Nanobody variants against an RND efflux membrane fusion protein

The target was an RND efflux membrane fusion protein from Enterobacterales.

Target sequence: MDTQQNAVVIPAAALQMGNEGHFVWVLNDENKVSKHSVTPGIQDSQKVVISAGLSAGDRVVTDGIDRLTEGAKVEVVTASSGEQAQPAPRQSGKHGARS

Starting nanobody, numbered sequentially along the chain: EVQLVESGGGLVQPGGSLRLSCAASGRTTDNLAFAWFRQAPGQEREFVAGIILIWDYTLYADSVRGRFTNSRDNSKNTLYLQMNSLRAEDTAVYYCAAQRVRTNVVAISEEGMEYWGQGTLVTVSS

Here is the predicted structure of the unmutated complex.
């Protein structure tokens, strides 16, 4: 289950440094954020590879970080991250819907 | 759906070069990440190289960095893997794979790939 394939990539703007090390803000299905400790790897000015602490399907905050606290609810207004910007989307499991 | 067809495999001497192609067709929206994987006999399939289209970002396994180059054509429907300085341990069936990018956390792994090609054999032998 641990996808340590050296291929978890996030925008560099999401990576933060706190008192306990590197972290990102992860959004849950209710658009609330929580701090997740992460281990960064290779990075450039735009992207960073994360070797531990994130999984496929996670969403990370890149804007508005200054005002976040654990559990804060946020409004998601962008679809560029692959998130559904449409009201009340139904997720039918595209991968499993066809054979 | 997305269909992937690899080509360009073959027999090459050590130190030689080969370019693999992956032609993508079907619903090839902007939100795809592509990866090359390879599987040598008796081994697990392993990541080789990837490209995340929405970020125009490429990445490589440590074992191929500096020798292999991942790229795409002008239409972004065909991906290339330029393999230089080939070694016997590069012998494998090479697979092109793709997944839809749904969030700004892009995890490229065998388990996350939604579409797979049939593979093309690369043999590096004197």
């Amino acid at each position: 289950m641990d996808t340590q394939q050296n291929a978890v990539v996030i925008p560099a703007a999401a990576l933060q440094m706190g008192n306990e090390g590197h972290f990102v803000w992860v959004l849950n299905d209710e658009n609330k954020v929580s701090k997740h400790s992460v281990t960064p790897g290779i990075q450039d000015s735009q992207k960073v590879v994360i070797s531990a602490g994130l999984s496929a399907g996670d969403r990370v905050v890149t804007d508005g970080i200054d005002r976040l606290t654990e559990g804060a609810k946020v409004e998601v207004v962008t679809a560029s991250s692959g998130e559904q910007a449409q009201p009340a989307p139904r997720q039918s499991g595209k991968h499993g819907a066809r054979s | 759906e997305v269909q992937l067809v690899e080509s360009g495999g073959g027999l090459v001497q050590p130190g030689g070069s080969l370019r693999l192609s992956c032609a993508a067709s079907g619903r090839t929206t902007d939100n795809l990440a592509f990866a090359w994987f390879r599987q040598a006999p008796g081994q697990e399939r392993e990541f080789v190289a990837g490209i995340i289209l929405i970020w125009d970002y490429t990445l490589y396994a440590d074992s191929v960095r500096g020798r292999f180059t991942n790229s795409r054509d002008n239409s972004k429907n065909t991906l290339y893997l330029q393999m230089n300085s080939l070694r016997a341990e590069d012998t494998a069936v090479y697979y092109c794979a793709a997944q839809r990018v749904r969030t700004n956390v892009v995890a490229i792994s065998e388990e996350g790939m939604e579409y797979w090609g049939q593979g093309t054999l690369v043999t590096v032998s004197s």

All structures and binding outcomes were predictions from modeled complexes, not measurements.

Once W55M/Y57H was introduced, the nanobody became a far weaker predicted binder than its parent, the starting design. In CDR2, Trp55 had covered target Val9, Ile10, Pro11 and Lys47, and Tyr57 had also met Val9 and Lys47. The variant could not be placed reliably, perhaps because methionine and histidine offered less flat, nonpolar surface.

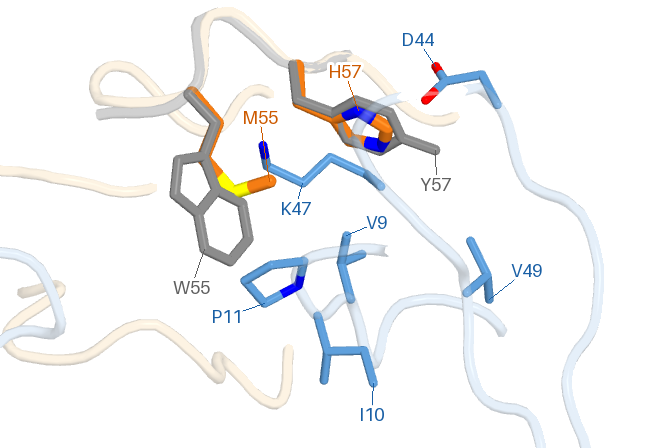
W55M/Y57H overlaid on the parent's pose, with old side chains gray, new ones orange, and target residues including Val9, Pro11 and Lys47 blue. These views use one predicted model apiece and draw its polar contacts as dashes; some don't hold up in repeat predictions, and the text doesn't count them.

The model estimated that I52P greatly diminished binding. Ile52 in CDR2 had rested against target Val9, and no dependable binding mode remained. Proline probably shortened that hydrophobic reach and constrained the backbone.

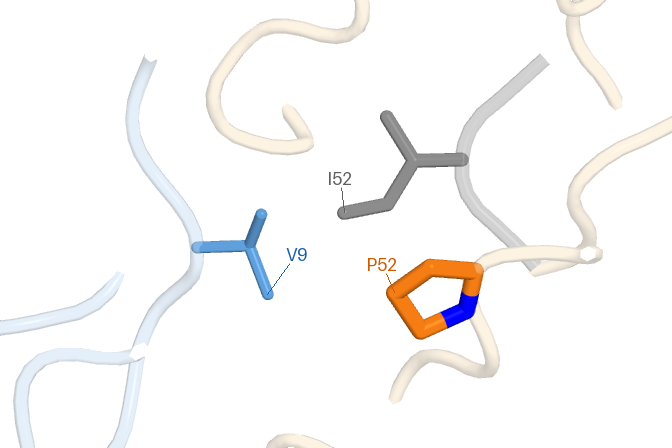
I52P beside target Val9.

With V105P, the modeled complex seemed far more loosely bound. Val105 in CDR3 had nestled among target Ile10, Leu54, Asp58, Arg59 and Val60. The variant's placement was uncertain, but proline may have distorted both this fit and the neighboring backbone hydrogen bond between binder Val106 and target Val9.

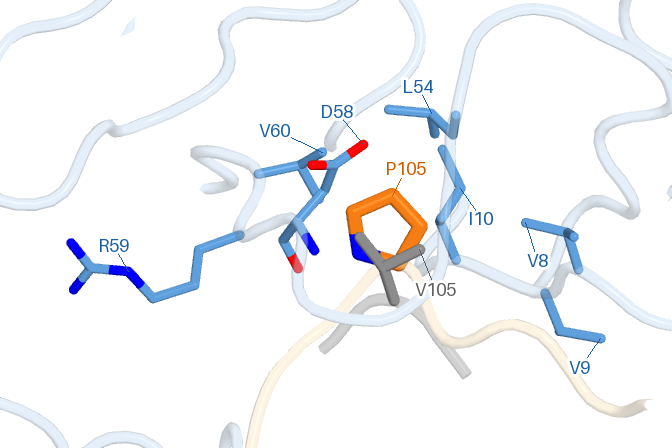
V105P on the parent's pose, with target Ile10, Leu54 and Val60.

Introduced together, W55D/N104V gave a severely compromised predicted affinity. Aspartate put a charge where binder Trp55 had covered a largely nonpolar patch. In CDR3, Asn104 had touched target Pro11 and Val60 and hydrogen-bonded to the Val60 backbone, which a valine side chain cannot do. Either loss could explain why no clear arrangement emerged.

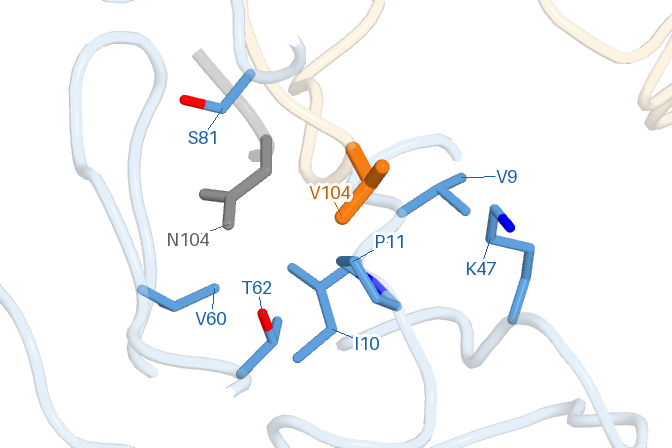
N104V on the parent's pose, with target Pro11 and Val60.

The model indicated that A107G/S109I greatly weakened the interface. In CDR3, Ala107 had leaned on target Ala56, while Ser109 had only grazed target Gln5. The variant's contacts were unresolved. Glycine removed a methyl group and may have loosened the loop, but its effect could not be separated from the isoleucine's.

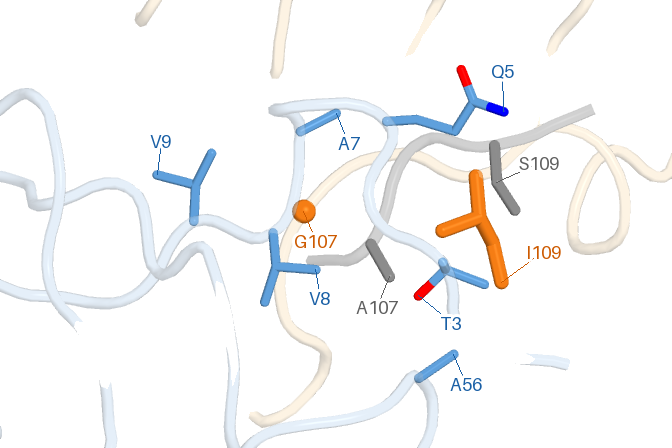
A107G/S109I on the parent's pose, with target Gln5 and Ala56.

The computed effect of N104K/E114R was a large drop in target engagement. Lysine replaced the short binder amide that had bonded to the target Val60 backbone, while Glu114 in CDR3 had lacked a steady partner. No reliable complex formed in the model, possibly because of lysine's length or the added positive charge.

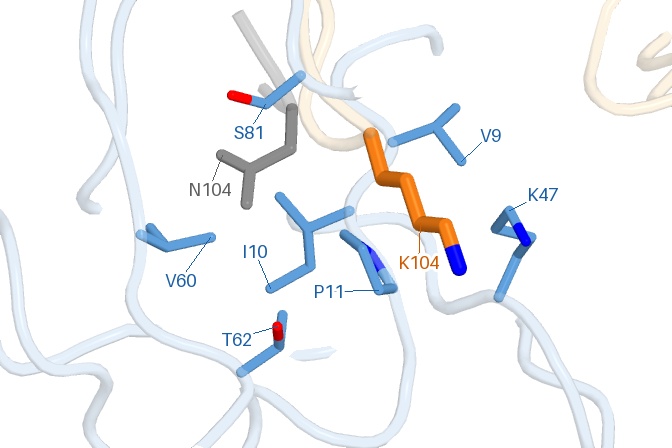
N104K on the parent's pose, with target Pro11, Val60 and Thr62.

Once E114W was introduced alone, the nanobody became a much weaker predicted binder. Binder Glu114 had made no lasting contact with the target, so the contacts did not explain why the tryptophan variant lacked a well-defined placement.

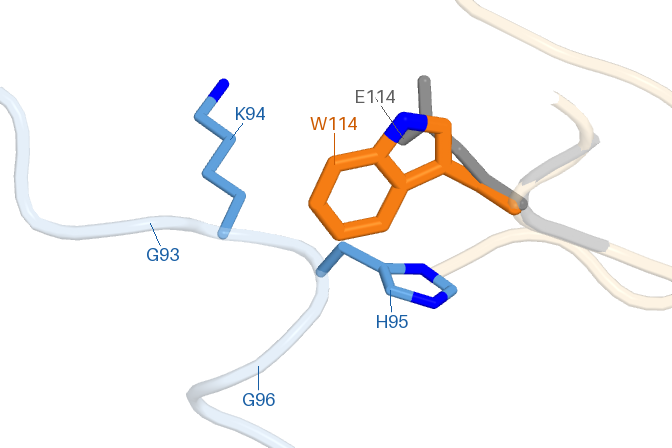
E114W on the parent's pose, with target Lys94 and His95.

The model estimated that T103I sharply diminished binding. Thr103 in CDR3 had lain along target Gly57, Asp58 and Arg59, hydrogen-bonding to the Asp58 backbone. Isoleucine kept the branched shape but added bulk and lacked the hydroxyl, a plausible reason that the variant found no settled position.

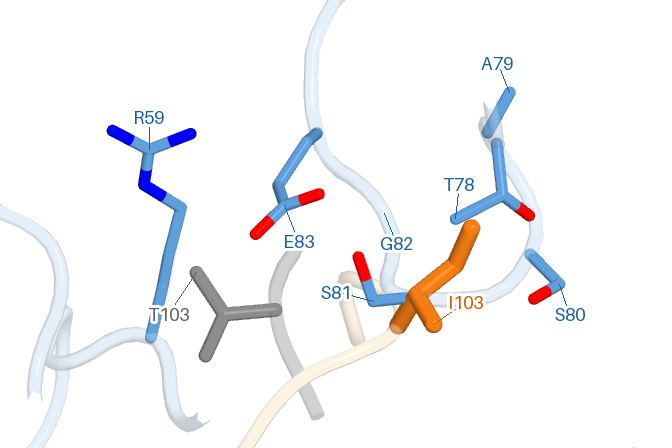
T103I on the parent's pose, with target Arg59 and Thr78 through Glu83.

With R102P, the modeled complex seemed much looser. Arg102 in CDR3 had merely brushed target Glu83, too little to explain the loss of a clear binding mode. Proline may instead have bent the loop just ahead of its contacting stretch.

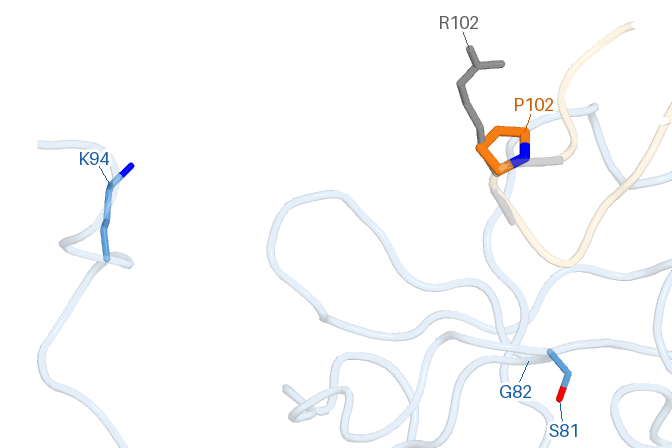
R102P with target Ser81, Gly82 and Lys94.

Placed in the binder, I52F/N104Q gave a far lower predicted affinity. Both mutations enlarged binder residues already touching the target, Ile52 at Val9 and Asn104 at Pro11 and Val60. The new geometry was uncertain: the ring may have crowded Val9, or the longer amide may have overshot its backbone partner.

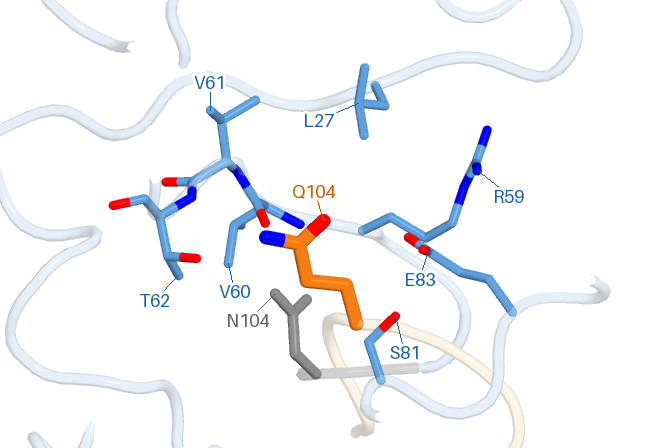
N104Q on the parent's pose, with target Arg59, Val60 and Thr62.

According to the model, I108E/M113Y greatly weakened the interface. In CDR3, Ile108 had shared a backbone hydrogen bond with target Ala7, whereas Met113 had no regular contact. The variant could not be positioned with confidence. A charge beside the nonpolar Ala7 may have been costly, although the tyrosine could also have contributed.

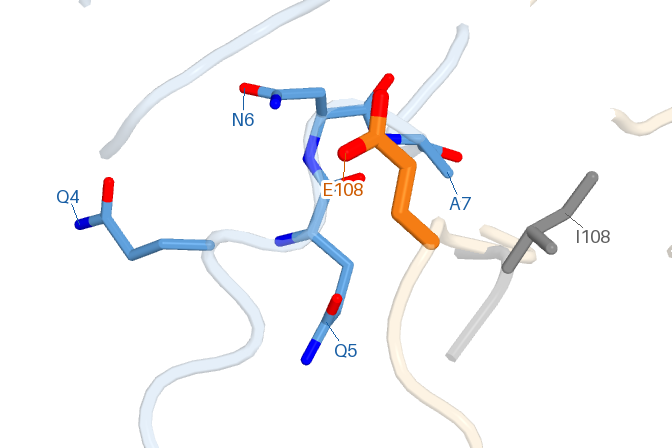
I108E on the parent's pose, with target Gln5, Asn6 and Ala7.

For Y57N/S109A, computed target engagement fell far below the parent's. Binder Tyr57 had lain against target Val9 and Lys47, while binder Ser109 had hardly reached target Gln5. Losing the ring seemed the likelier cause of the poorly defined complex, but neither mutation was tested alone.

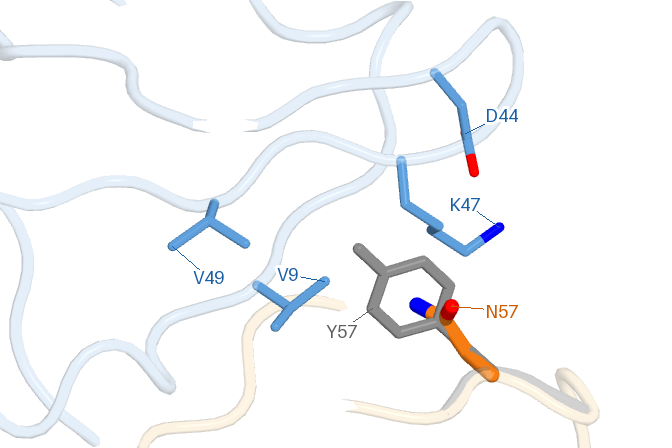
Y57N on the parent's pose, with target Val9, Asp44 and Lys47.

Once R27K/N104D was introduced, predicted binding became far weaker. Arg27 in CDR1 had no consistent target contact. At binder position 104, aspartate kept asparagine's shape but could not donate a hydrogen bond to the target Val60 backbone. That may explain the uncertain placement, though R27K was not ruled out.

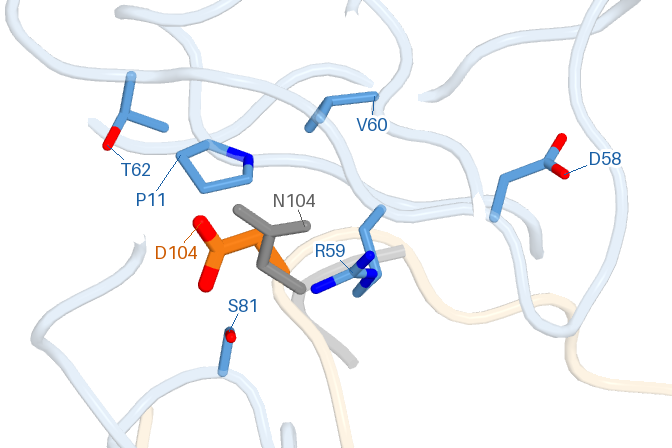
N104D on the parent's pose, with target Pro11, Asp58 and Val60.

The model estimated that V105F greatly diminished binding. No trustworthy fit appeared for the ring where binder Val105 had sat among target Ile10, Leu54 and Asp58 through Val60. Together with the proline result, this suggested a site suited to a compact hydrophobic side chain on an undistorted backbone.

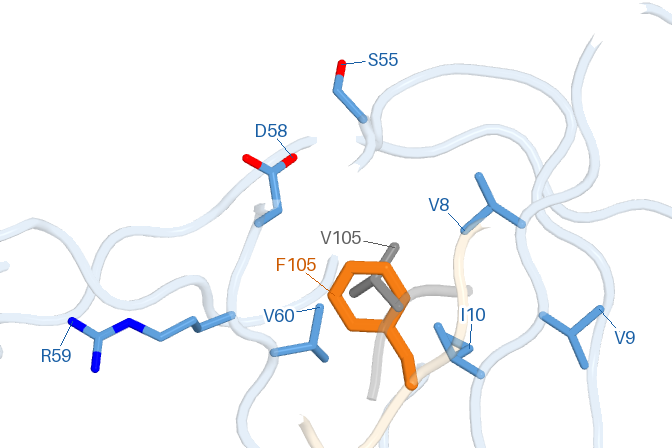
V105F with target Ile10, Asp58, Arg59 and Val60.

With W55Y/N104S, the modeled complex seemed far less tightly bound. Its arrangement was unclear, and both binder side chains had shrunk. Tyrosine may have covered less of target Val9, Pro11 and Lys47, and serine may have fallen short of the target Val60 backbone.

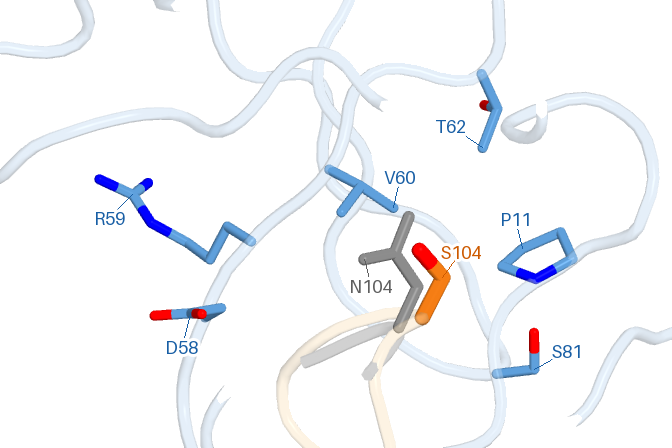
N104S with target Pro11, Val60 and Thr62.

Introduced alone, I108T gave a heavily compromised predicted affinity, so the starting design remained the parent. Threonine could in principle have kept the backbone bond from binder Ile108 to target Ala7, yet no dependable complex emerged. As with glutamate, this pointed to a need for nonpolar bulk here.

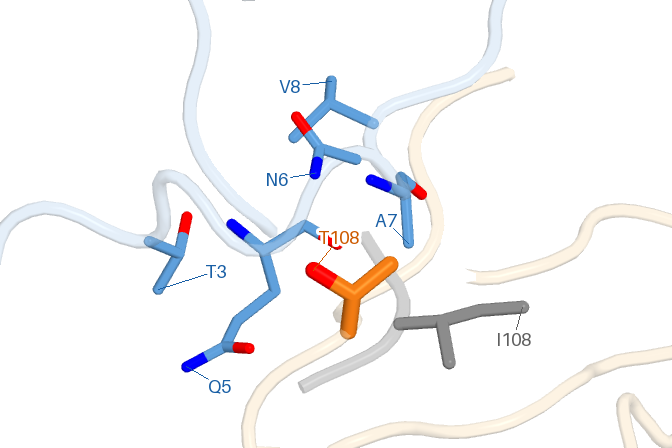
I108T on the parent's pose, with target Asn6, Ala7 and Val8.

The model indicated that F34L/A107V strengthened the interface. Binder Val107 kept alanine's contact with target Ala56 and also reached target Val8, while position 34 in CDR1 had no steady target contact before or after. Fuller hydrophobic packing by valine was a plausible explanation, although an indirect effect of the leucine could not be excluded. Both mutations were carried forward in the new parent.

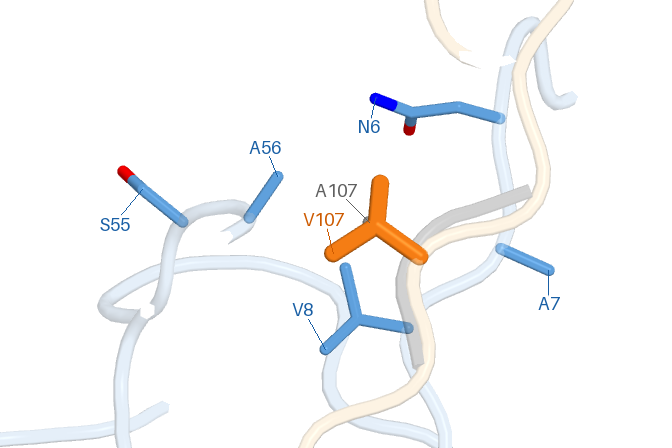
A107V with target Val8 and Ala56.

The computed effect of I108F was improved target engagement relative to this parent. Binder Phe108 preserved the backbone hydrogen bond with target Ala7 and now also pressed against that residue. Elsewhere, Leu59 in CDR2 gained contact with target Val9, and framework Arg65 with target Ile42. The ring may have supplied nonpolar surface that glutamate and threonine lacked and helped seat the nanobody. This variant became the parent.

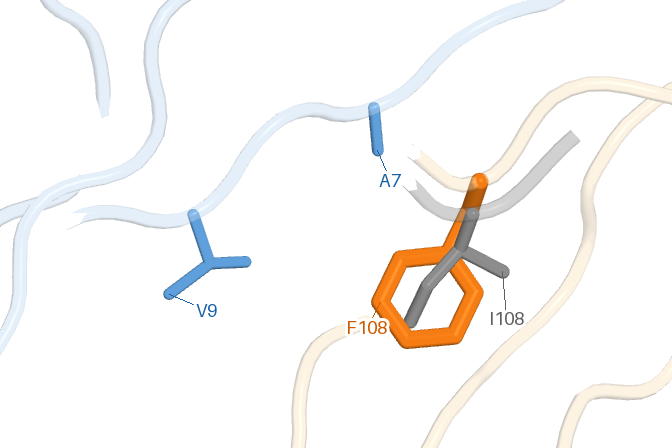
I108F with target Ala7 and Val9.

Once T58S was introduced, the nanobody was predicted to bind about as tightly as before. Neither threonine nor serine at this CDR2 position made steady contact with the target, consistent with the lost methyl group mattering little. The mutation was not kept.

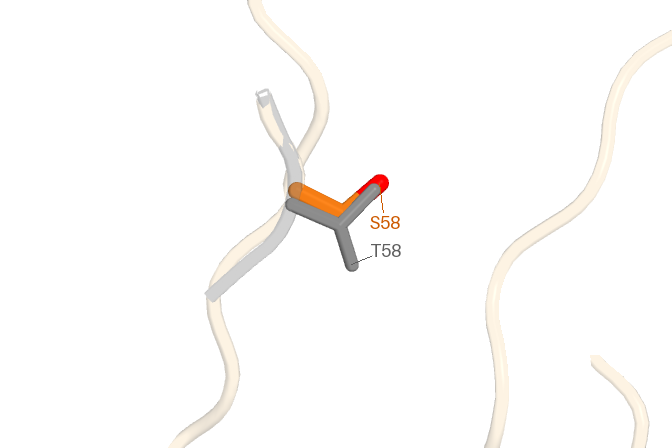
T58S, with no target residue close enough to be drawn.

The best design carried F34L/A107V/I108F. It was predicted to bind far better than the starting nanobody, with a confidently modeled interface.

Final sequence: EVQLVESGGGLVQPGGSLRLSCAASGRTTDNLALAWFRQAPGQEREFVAGIILIWDYTLYADSVRGRFTNSRDNSKNTLYLQMNSLRAEDTAVYYCAAQRVRTNVVVFSEEGMEYWGQGTLVTVSS

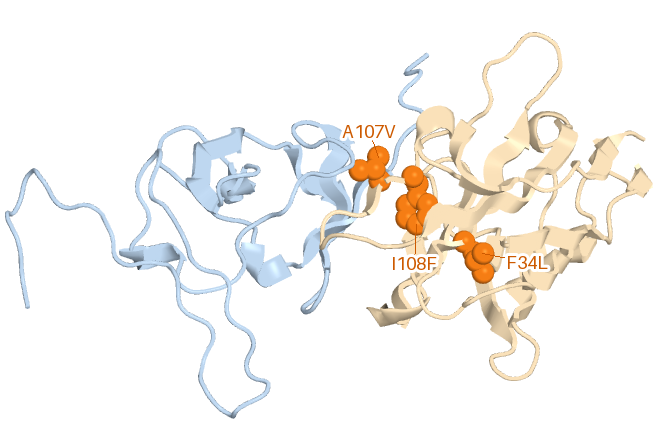
The whole final complex, with the target pale blue, the binder pale orange and the F34L/A107V/I108F side chains as orange spheres.

Overall, the predictions favored a CDR3 that paired with the target strand, through backbone hydrogen bonds from binder Val106 to target Val9 and from binder Phe108 to target Ala7. Nearby binder side chains fared best when hydrophobic and matched in size to their sites: a compact valine at 105 against target Ile10, Leu54 and Val60, a phenylalanine at 108 over target Ala7, and a valine at 107 between target Val8 and Ala56, the last tested only alongside F34L. Short polar residues, binder Thr103 and Asn104, bonded to the target backbone at Asp58 and Val60.

In CDR2, the predictions favored Ile52 and Leu59 against target Val9, with the broad rings of Trp55 and Tyr57 spanning target Val9 and Lys47. Binder Phe47, Arg65 and Ser109 completed the interface at target Ala7, Ile42 and Asn6, respectively. The case for keeping binder Trp55, Tyr57 and Asn104 was less direct, since each was changed only in double mutants.

The predictions argued against proline at binder positions 52, 102 and 105, a bulky ring at 105, isoleucine in place of Thr103, and polar or charged residues at 108. They also favored caution with CDR3 residues outside the interface, since E114W was costly despite removing no steady contact.